Mutational analysis of an antibody Fv designed against a cation efflux family protein

The target is a cation efflux family protein from Bacteroidales, possibly a single domain of it: MVSFFIVKVAIQLFVPSMEELLEKSLPADEERFIVETILQQPGVSDPHNLRTRHIGNYSAIEVHFRMDGSTSLNEAHRATREIEDRLRQKFGNRTFITTHVEPLKPANVPHNNAE

The starting Fv, numbered sequentially along each chain, is: VH: QVQLVQSGAEVKKPGASVKVSCKASGYTISSYDLSWVRQAPGQGLEWMGVIWRGGKTNYAQKLQGRVTMTTDTSTSTAYMELRSLRSDDTAVYYCARQTPKGMDVWGQGTTVTVSS VL: DIQMTQSPSSLSASVGDRVTITCRASEDIYGILSWYQQKPGKAPKLLIYAADVLHTGVPSRFSGSGSGTDFTLTISSLQPEDFATYYCQQRVSLYTFGQGTKLEIK

A model of the two together, with the target as the first chain:
């Protein structure tokens, strides 16, 4: 009976602290740096769905961006690696980075595509 | 010292093509991206497209299929070709060096007039 | 596409006035906004980048501010050479310009 109360109190103290840490995004100037870094990469455009957060002493970055649909797999891979390397130079080598490369939207189709 | 010098004014008929040149001096043209911007008489600035370092291009949607942008590093010259000209393509055409700051160096502009 | 809307389309002011021009993006542009000045018959010139950083050689009477979707160009004490058209531009999704703001002498 007493051990359940101790565990309950520990959970009640721990969960709000974790939610506060996990809910905070990076400061606006750091998010701008991320978007600028992506935009500096040749052949890359339209960064979107940027999600950032602190995980303890590390940062987590998730972002989507677009390249021409005729871009080779090797070229797209190189572009993502170069972006990730620049981001790790700013935020540290242990930064969690997830990038999603998408094709450019069709020029003559004014609706969302499954990409 | 850094400058972009464009080719002279052009008068064209509808359906023709125009190719505007933009010569860079004072910097290495292949080290920077280059954008093209046009301005119709009495109107605002309209971005046309960019050619990135490495030769990849991205064109404004309304111009896709009608425009080609290239560079020749041996002559430090960029080119913009606009095909199937219409009267509403009458404008001043600018080249501009594209950087993360924006367009920091501009050419003097090239007037292209499309009239029957 | 990110649309850029400037206000006002034109305004009249006197030398020495404080002038404010606004620019609104249709979605967050992360402060990746530039301001340009264009005089008649001339190419535009870069004034401000990253929303609030003055380009080299731009007088300190020019300033920029804003974040998210709302941005402002301010001229603290208008000079005769400041009468021109001003454009904002975003660089996040395509490079769209605002429609321009013409600043005229009163």
């Amino acid at each position: 009976m007493v051990s359940f109360f101790i565990v309950k109190v520990a959970i009640q103290l721990f969960v709000p602290s974790m939610e506060e840490l996990l809910e905070k995004s990076l400061p606006a100037d750091e998010e701008r740096f991320i978007v600028e870094t992506i935009l500096q990469q040749p052949g890359v455009s339209d960064p979107h769905n940027l999600r950032t957060r602190h995980i303890g002493n590390y940062s987590a970055i998730e972002v989507h961006f677009r390249m021409d649909g005729s871009t080779s797999l090797n070229e797209a891979h190189r572009a993502t690696r170069e972006i990730e390397d620049r981001l790790r130079q700013k935020f540290g080598n242990r930064t969690f980075i997830t990038t999603h490369v998408e094709p450019l939207k069709p020029a003559n189709v004014p609706h969302n595509n499954a990409e | 010292q850094v400058q972009l010098v464009q080719s002279g004014a052009e008068v064209k008929k509808p359906g023709a093509s125009v190719k505007v040149s933009c010569k860079a001096s004072g910097y290495t043209i292949s080290s920077y991206d280059l954008s093209w911007v046009r301005q119709a008489p009495g109107q605002g600035l309209e971005w046309m497209g960019v050619i990135w370092r490495g030769g990849k291009t991205n064109y404004a949607q309304k111009l896709q299929g009608r425009v080609t942008m290239t560079t020749d590093t041996s002559t430090s010259t960029a080119y913009m070709e606009l095909r199937s000209l219409r009267s509403d393509d009458t404008a001043v055409y600018y080249c501009a060096r594209q950087t993360p700051k924006g367009m920091d160096v501009w050419g003097q502009g090239t007037t292209v007039t499309v009239s029957s | 596409d990110i649309q850029m809307t400037q206000s006002p389309s034109s305004l009249s002011a006197s030398v020495g006035d404080r002038v404010t021009i606004t620019c609104r993006a249709s979605e967050d542009i992360y402060g990746i906004l530039s301001w340009y000045q264009q005089k008649p018959g001339k190419a535009p010139k870069l004034l401000i980048y990253a929303a609030d950083v003055l380009h080299t050689g731009v007088p300190s009477r020019f300033s920029g501010s804003g974040s998210g979707t709302d941005f402002t160009l301010t001229i603290s004490s208008l000079q005769p050479e400041d009468f021109a058209t001003y454009y904002c531009q975003q660089r996040v999704s395509l490079y769209t310009f605002g429609q321009g703001t013409k600043l005229e002498i009163k």

All structures and binding outcomes described here are computational predictions, not measurements.

Step 1 combines heavy-chain Arg53→Gly with light-chain Tyr30→Asp/Ala50→Leu. In the starting design, Arg53 hydrogen-bonds to the backbone of target Gln40, Tyr30 lies against target Arg32, Val35 and Leu50, and Ala50 grazes target Arg32. The predicted effect is strongly negative, and the Fv can no longer be placed reliably on the target. Removing a hydrogen bond and an aromatic contact together is a plausible cause, although the three mutations cannot be weighed separately. The starting design remains the current lead.

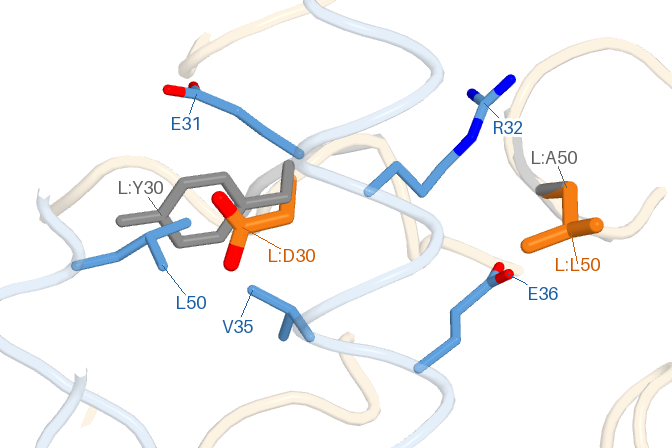
Light-chain Tyr30→Asp/Ala50→Leu overlaid on the lead's pose near target Arg32, Val35 and Leu50, with old side chains in gray, new ones in orange and target residues in blue. In every panel, a dashed line is a polar contact in that particular model; the text goes by what most predictions agree on, which may be fewer bonds.

Step 2 makes heavy-chain Leu34→Ala in CDR-H1, where the leucine has no persistent contact with the target. The mutation is predicted to be harmless but brings no gain and is not kept. Alanine makes no lasting contact either, which suggests that bulk here matters little to the interface.

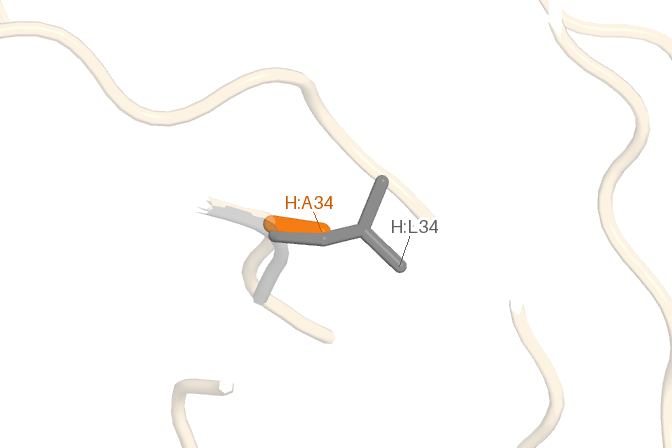
Heavy-chain Leu34→Ala, with no target residue near enough to be drawn.

Step 3 introduces light-chain Tyr30→Gly/Gly31→Ile/Ala50→Asp. The tyrosine covers target Arg32, Val35 and Leu50, while the other two residues only brush that arginine. This variant underperforms the current lead by a wide margin in silico and has no well-defined binding mode. An aspartate could in principle pair with target Arg32, but any such benefit appears outweighed, perhaps by the missing ring or the added bulk at position 31.

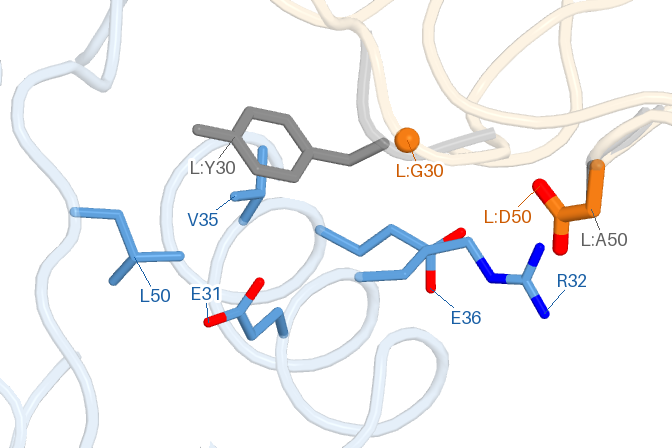
Light-chain Tyr30→Gly/Ala50→Asp overlaid on the lead's pose beside target Arg32, Val35 and Leu50.

In step 4, light-chain Ser93→Lys replaces a CDR-L3 serine that hydrogen-bonds to target Asp46. The predicted effect is neutral, and the serine stays. The lysine rests against target Asp46 and forms a salt bridge with it, while light-chain Tyr30 loses contact with target Leu50. The gain and loss may cancel, or the ion pair may do little more than repay the cost of desolvating its charges.

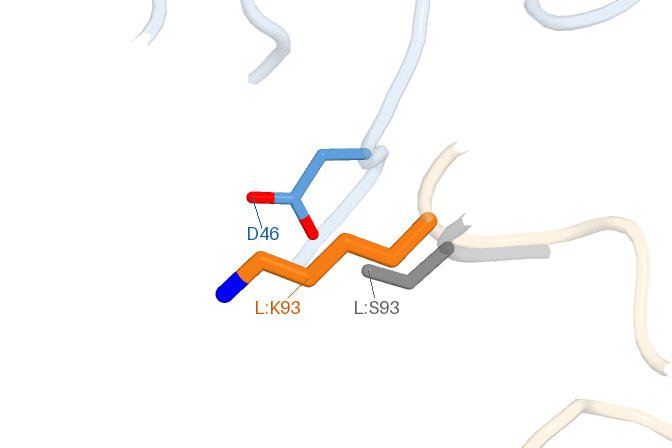
Light-chain Ser93→Lys next to target Asp46.

Step 5 tests light-chain Tyr30→Arg/Gly31→Arg/Ser93→Tyr, altering the ring that meets target Arg32, Val35 and Leu50, the glycine beside target Arg32, and the serine bonded to target Asp46. The combination is predicted to be very harmful. No dependable complex emerges, possibly because two new positive charges are placed close to the target's own arginine.

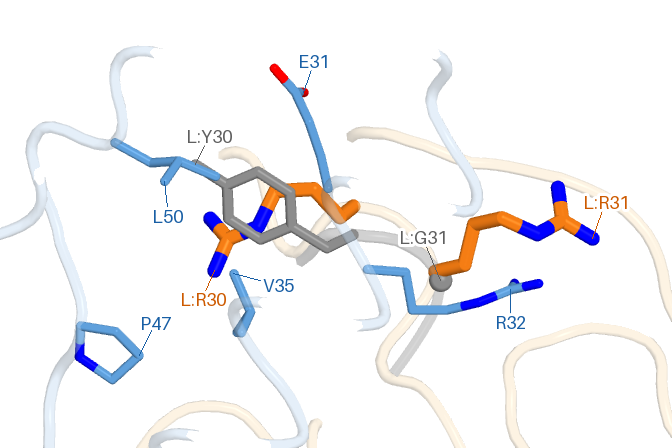
Light-chain Tyr30→Arg/Gly31→Arg overlaid on the lead's pose near target Glu31, Arg32 and Val35.

Step 6 joins heavy-chain Trp52→Val to light-chain Gly31→Lys/Ser93→Asn. In the current lead, Trp52 rests on target Gly43, Gly31 lightly touches target Arg32, and Ser93 bonds to target Asp46. In silico, the variant underperforms severely, and its position on the target is uncertain. Valine may be too short to reach the target loop, and lysine may crowd or repel target Arg32, but neither mutation is examined alone.

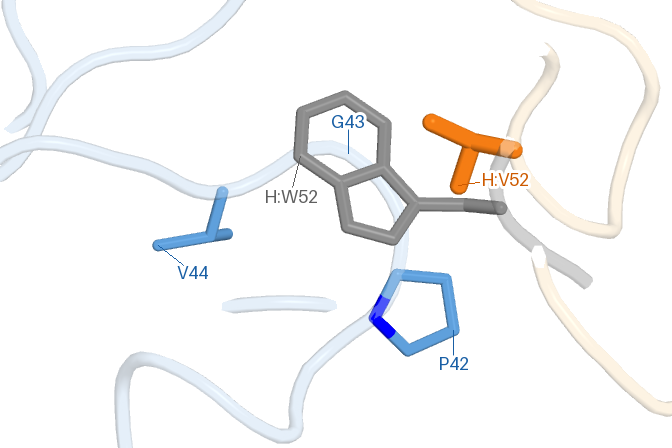
Heavy-chain Trp52→Val beside target Pro42, Gly43 and Val44.

Step 7 changes only the tryptophan over target Gly43, through heavy-chain Trp52→Met. The predicted effect is negligible, so the current lead is unchanged. Methionine just reaches target Val44, while heavy-chain Asn58 gains a hydrogen bond to target Ser45 and light-chain Val92 settles against target Val35. The indole ring thus seems dispensable when a long, flexible hydrophobic residue replaces it, perhaps because contacts elsewhere compensate.

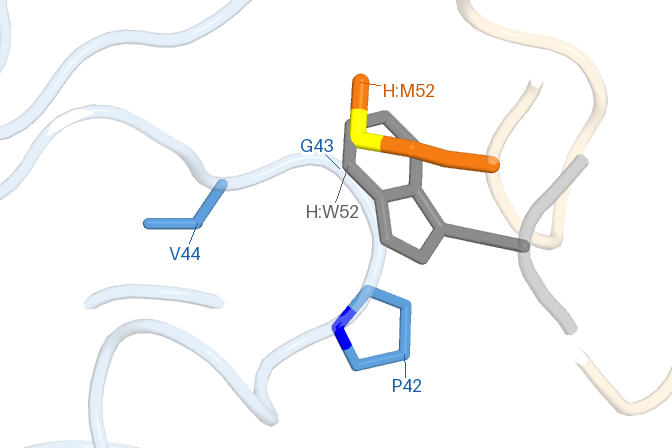
Heavy-chain Trp52→Met at the target loop formed by Pro42, Gly43 and Val44.

Step 8, light-chain Tyr30→Ile, exchanges the ring spanning target Arg32, Val35 and Leu50 for a branched aliphatic group. This mutation is predicted to be harmful. Of those partners isoleucine keeps only Val35, and the Fv shifts, bringing light-chain Leu94 against target Ser45. Hydrophobicity alone appears insufficient, as the reach and flat face of tyrosine probably let it cover both the arginine side chain and the nonpolar residues beside it.

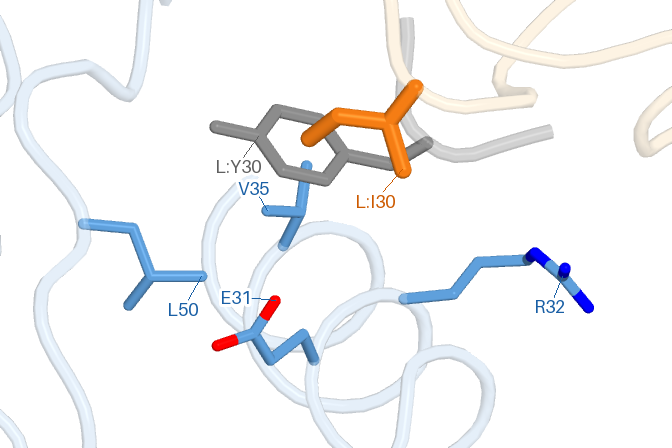
Light-chain Tyr30→Ile with target Glu31, Arg32, Val35 and Leu50.

In step 9, light-chain Ile32→Tyr enlarges a residue seated against Val35 and Glu36 of the target helix. The predicted effect is negative and large. With no trustworthy placement of the Fv, new contacts cannot be assigned, but the likely explanation is that a space suited to isoleucine cannot hold a long, rigid ring.

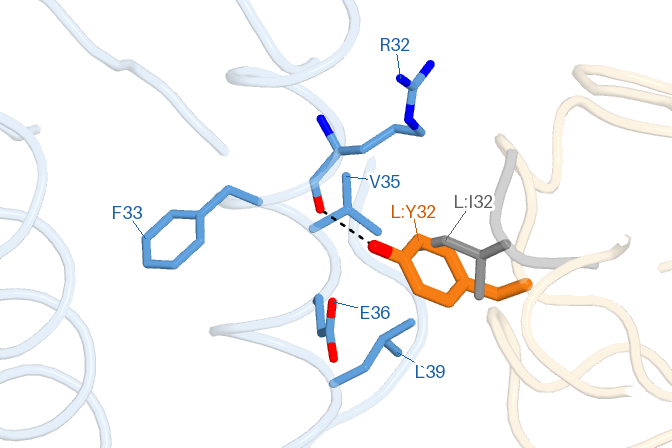
Light-chain Ile32→Tyr near target Arg32, Val35, Glu36 and Leu39.

Step 10 makes light-chain Gly31→Ile by itself, at a position in marginal contact with target Arg32. The variant underperforms badly in silico and adopts no convincing orientation. So slight an original contact does not account for the loss. Glycine may permit a CDR-L1 conformation, or a close approach to the helix, that a β-branched residue prevents. The same mutation could have been enough to cause the result of step 3.

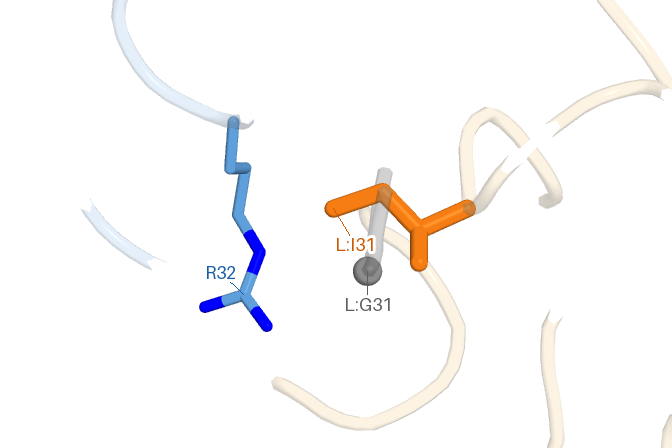
Light-chain Gly31→Ile beside target Arg32.

Step 11 applies light-chain Ser93→Tyr alone, replacing the hydrogen-bond partner of target Asp46. It is predicted to be harmless, with no advantage, and is not adopted. The tyrosine lies across target Ser45, Asp46, Arg66 and Lys105 and hydrogen-bonds to the backbone of that lysine, so a wider footprint need not improve predicted binding. The tolerance seen here also points to the two arginines as the more likely problem in step 5.

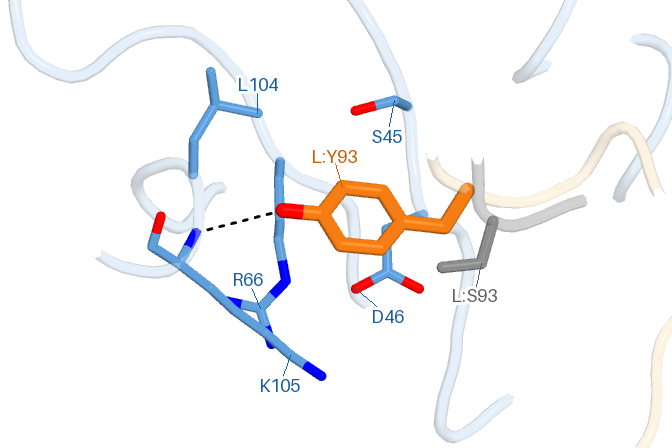
Light-chain Ser93→Tyr among target Ser45, Asp46, Arg66 and Lys105.

Step 12 introduces light-chain Tyr30→Gly/Arg91→Pro/Val92→Pro. Tyr30 contacts target Arg32, Val35 and Leu50, whereas Arg91 only skims target Leu39, and Val92 sits loosely among target Val35, Leu39, Asp46 and Pro47. A strongly negative effect is predicted, and the geometry of the complex is unresolved. Consecutive prolines restrict the backbone and remove its amide hydrogens, so they may distort CDR-L3 and compound the loss of the tyrosine.

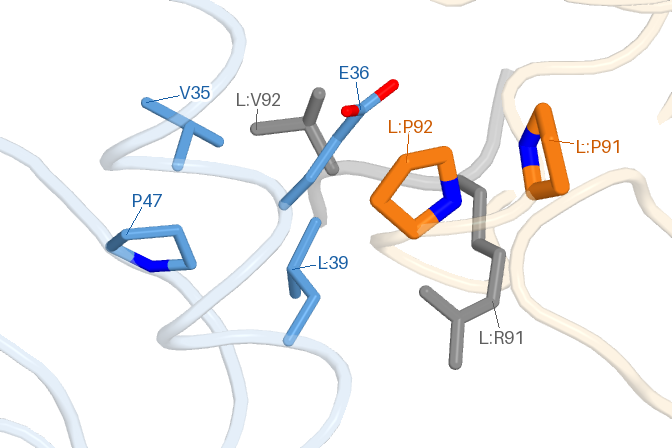
Light-chain Arg91→Pro/Val92→Pro overlaid on the lead's pose near target Val35, Leu39 and Pro47.

Step 13 pairs heavy-chain Arg53→Lys with light-chain Tyr30→Gly/Ser93→Ala. The original residues supply, respectively, the bond to the target Gln40 backbone, the cover over target Arg32, Val35 and Leu50, and the bond to target Asp46. Together the mutations are predicted to be highly harmful, leaving no credible binding mode. Because light-chain position 93 accepts other residues, removal of the tyrosine is the leading suspect, though the lysine may contribute.

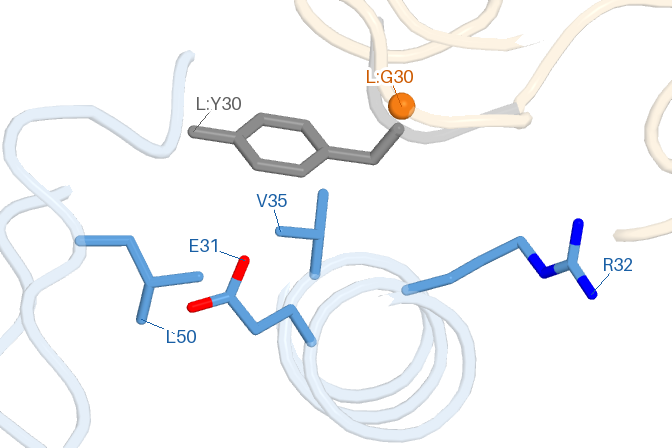
Light-chain Tyr30→Gly overlaid on the lead's pose with target Arg32, Val35 and Leu50.

Step 14 examines light-chain Tyr30→Arg alone, again replacing the ring on target Arg32, Val35 and Leu50. The variant underperforms the current lead in silico, and its contacts cannot be read with confidence. Arginine has ample length, but its charge probably suits neither the nonpolar pair nor the target arginine. The loss is smaller than in step 5, suggesting that light-chain Gly31→Arg adds to the damage there.

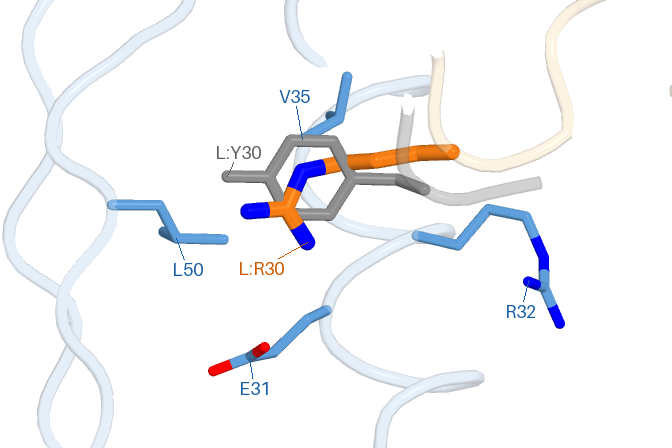
Light-chain Tyr30→Arg near target Glu31, Arg32, Val35 and Leu50.

Step 15 combines heavy-chain Lys56→Arg with light-chain Tyr30→Asn/Ser93→Thr. Lys56 forms a salt bridge with target Glu75, Tyr30 occupies the patch around target Val35, and Ser93 bonds to target Asp46. The predicted effect is sharply negative, with no reliable arrangement of the two partners. The arginine and threonine preserve much of the original chemistry, so the short, polar asparagine is the most plausible cause, although it is not isolated.

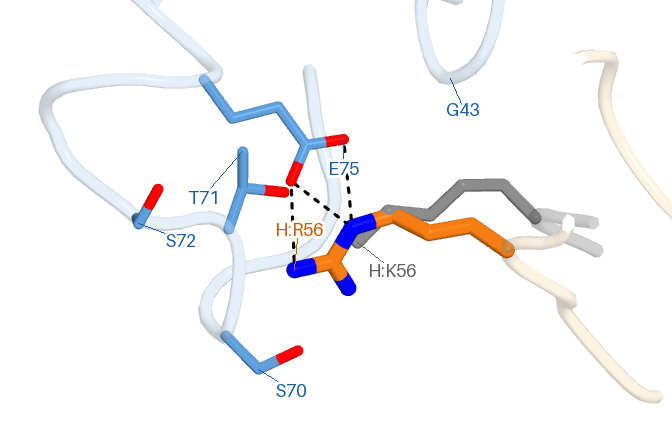
Heavy-chain Lys56→Arg near target Gly43, Thr71 and Glu75.

Step 16 introduces heavy-chain Leu34→Ala/Lys56→Leu/Pro100→Lys. Leu34 has no stable target partner, Lys56 pairs with target Glu75, and Pro100 in CDR-H3 leans on target Gln40. This variant outperforms the starting design in silico and becomes the current lead, carrying all three mutations forward. Ala34 still makes no steady contact, Leu56 gives up the salt bridge to rest on target Gly43, and Lys100 only grazes target Gln40. Light-chain Leu94 also comes to lie against target Ser45. A nonpolar contact with the target loop may be worth more than a flexible ion pair. However, although Leu34→Ala alone is neutral in step 2, the contributions of Leu56 and Lys100 cannot be separated.

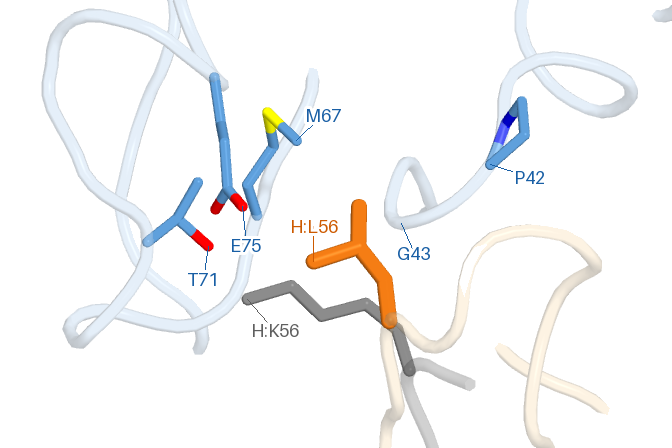
Heavy-chain Lys56→Leu with target Pro42, Gly43, Met67 and Glu75.

Step 17 makes light-chain Arg91→Tyr/Val92→Ala/Ser93→Tyr. In the new lead, Arg91 brushes target Leu39, Val92 shares a main-chain hydrogen bond with target Asp46 and presses on target Pro47, and Ser93 lies against target Asp46. These mutations are predicted to be very harmful and are discarded. No clear binding mode remains. Since Ser93→Tyr is tolerated in the starting design, the other two are more suspect: alanine may leave target Pro47 poorly covered, and a ring at light-chain position 91 may reshape CDR-L3.

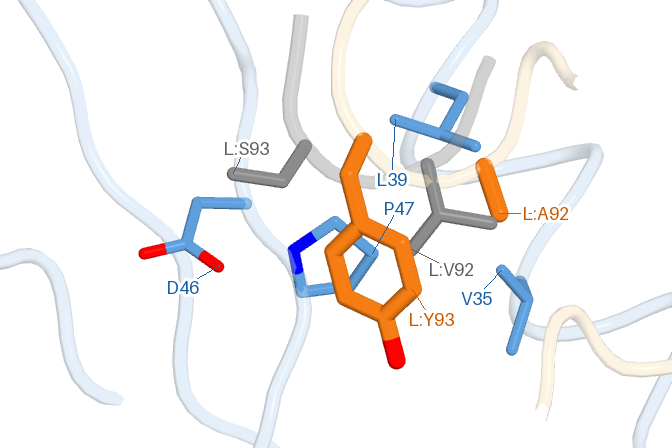
Light-chain Val92→Ala/Ser93→Tyr near target Val35, Leu39, Asp46 and Pro47.

In step 18, heavy-chain Asn58→Arg lengthens a CDR-H2 residue that touches target Leu104. The mutation is predicted to be helpful and joins the current lead. Arginine keeps that contact and adds hydrogen bonds to target Ser45 and the backbone of target Gly43. Meanwhile, heavy-chain Leu56 leaves target Gly43, light-chain Ala50 loses a backbone hydrogen bond to target Arg32, and light-chain Ser93 no longer rests on target Asp46. The long side chain and its several hydrogen-bond donors seem to engage the target loop well enough to outweigh these losses.

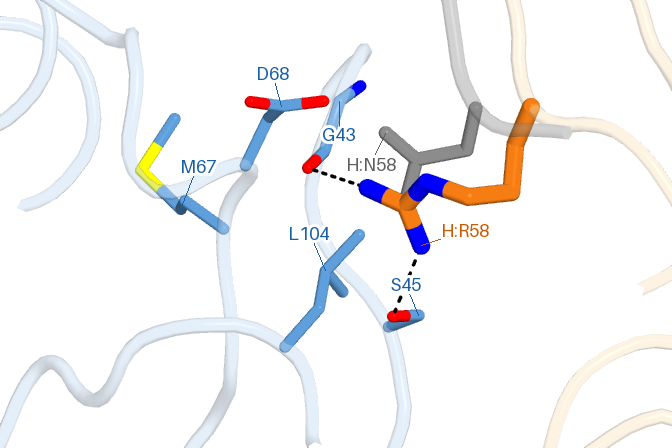
Heavy-chain Asn58→Arg with target Gly43, Ser45, Asp68 and Leu104.

The best design overall carries heavy-chain Leu34→Ala/Lys56→Leu/Asn58→Arg/Pro100→Lys and an unchanged light chain. It far outperforms the starting design in silico, and its interface is predicted with moderate confidence. Its sequence is: VH: QVQLVQSGAEVKKPGASVKVSCKASGYTISSYDASWVRQAPGQGLEWMGVIWRGGLTRYAQKLQGRVTMTTDTSTSTAYMELRSLRSDDTAVYYCARQTKKGMDVWGQGTTVTVSS VL: DIQMTQSPSSLSASVGDRVTITCRASEDIYGILSWYQQKPGKAPKLLIYAADVLHTGVPSRFSGSGSGTDFTLTISSLQPEDFATYYCQQRVSLYTFGQGTKLEIK

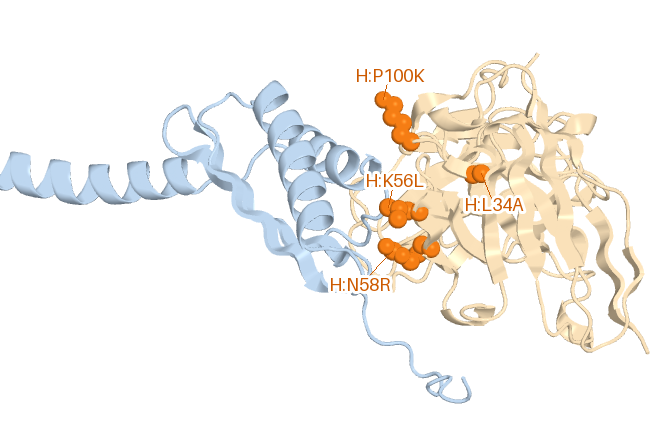
The final complex, with the target in pale blue, the Fv in pale orange and side chains that differ from the start as orange spheres.

The predictions favor a binder that holds the target helix with CDR-L1 and the following loop with CDR-H2 and CDR-L3. At the helix, they favor an aromatic light-chain Tyr30 across target Arg32, Val35 and nearby Leu50, a glycine at light-chain position 31, and a compact aliphatic light-chain Ile32 against target Arg32, Val35 and Glu36. Light-chain Val92 extends this surface through its main-chain bond to target Asp46 and its contact with target Pro47.

On the heavy chain, the favored arrangement places hydrophobic Trp52 over target Pro42 and Gly43, with methionine tolerated in the starting design, and Leu56 against target Pro42, although the leucine's own benefit is not isolated. Long hydrogen-bond donors accompany them: heavy-chain Arg53 reaches the backbone of target Gln40, and heavy-chain Arg58, the only mutation shown to help on its own, reaches target Gly43 and Ser45. Heavy-chain Gln61 adds a framework contact with target Ala107.

The predictions disfavor smaller or charged replacements for light-chain Tyr30, added bulk at light-chain positions 31 and 32, and, on the evidence of combined mutations only, remodeling of light-chain positions 91 and 92. Light-chain position 93 accepts lysine or tyrosine, but the extra contacts made there bring no predicted gain.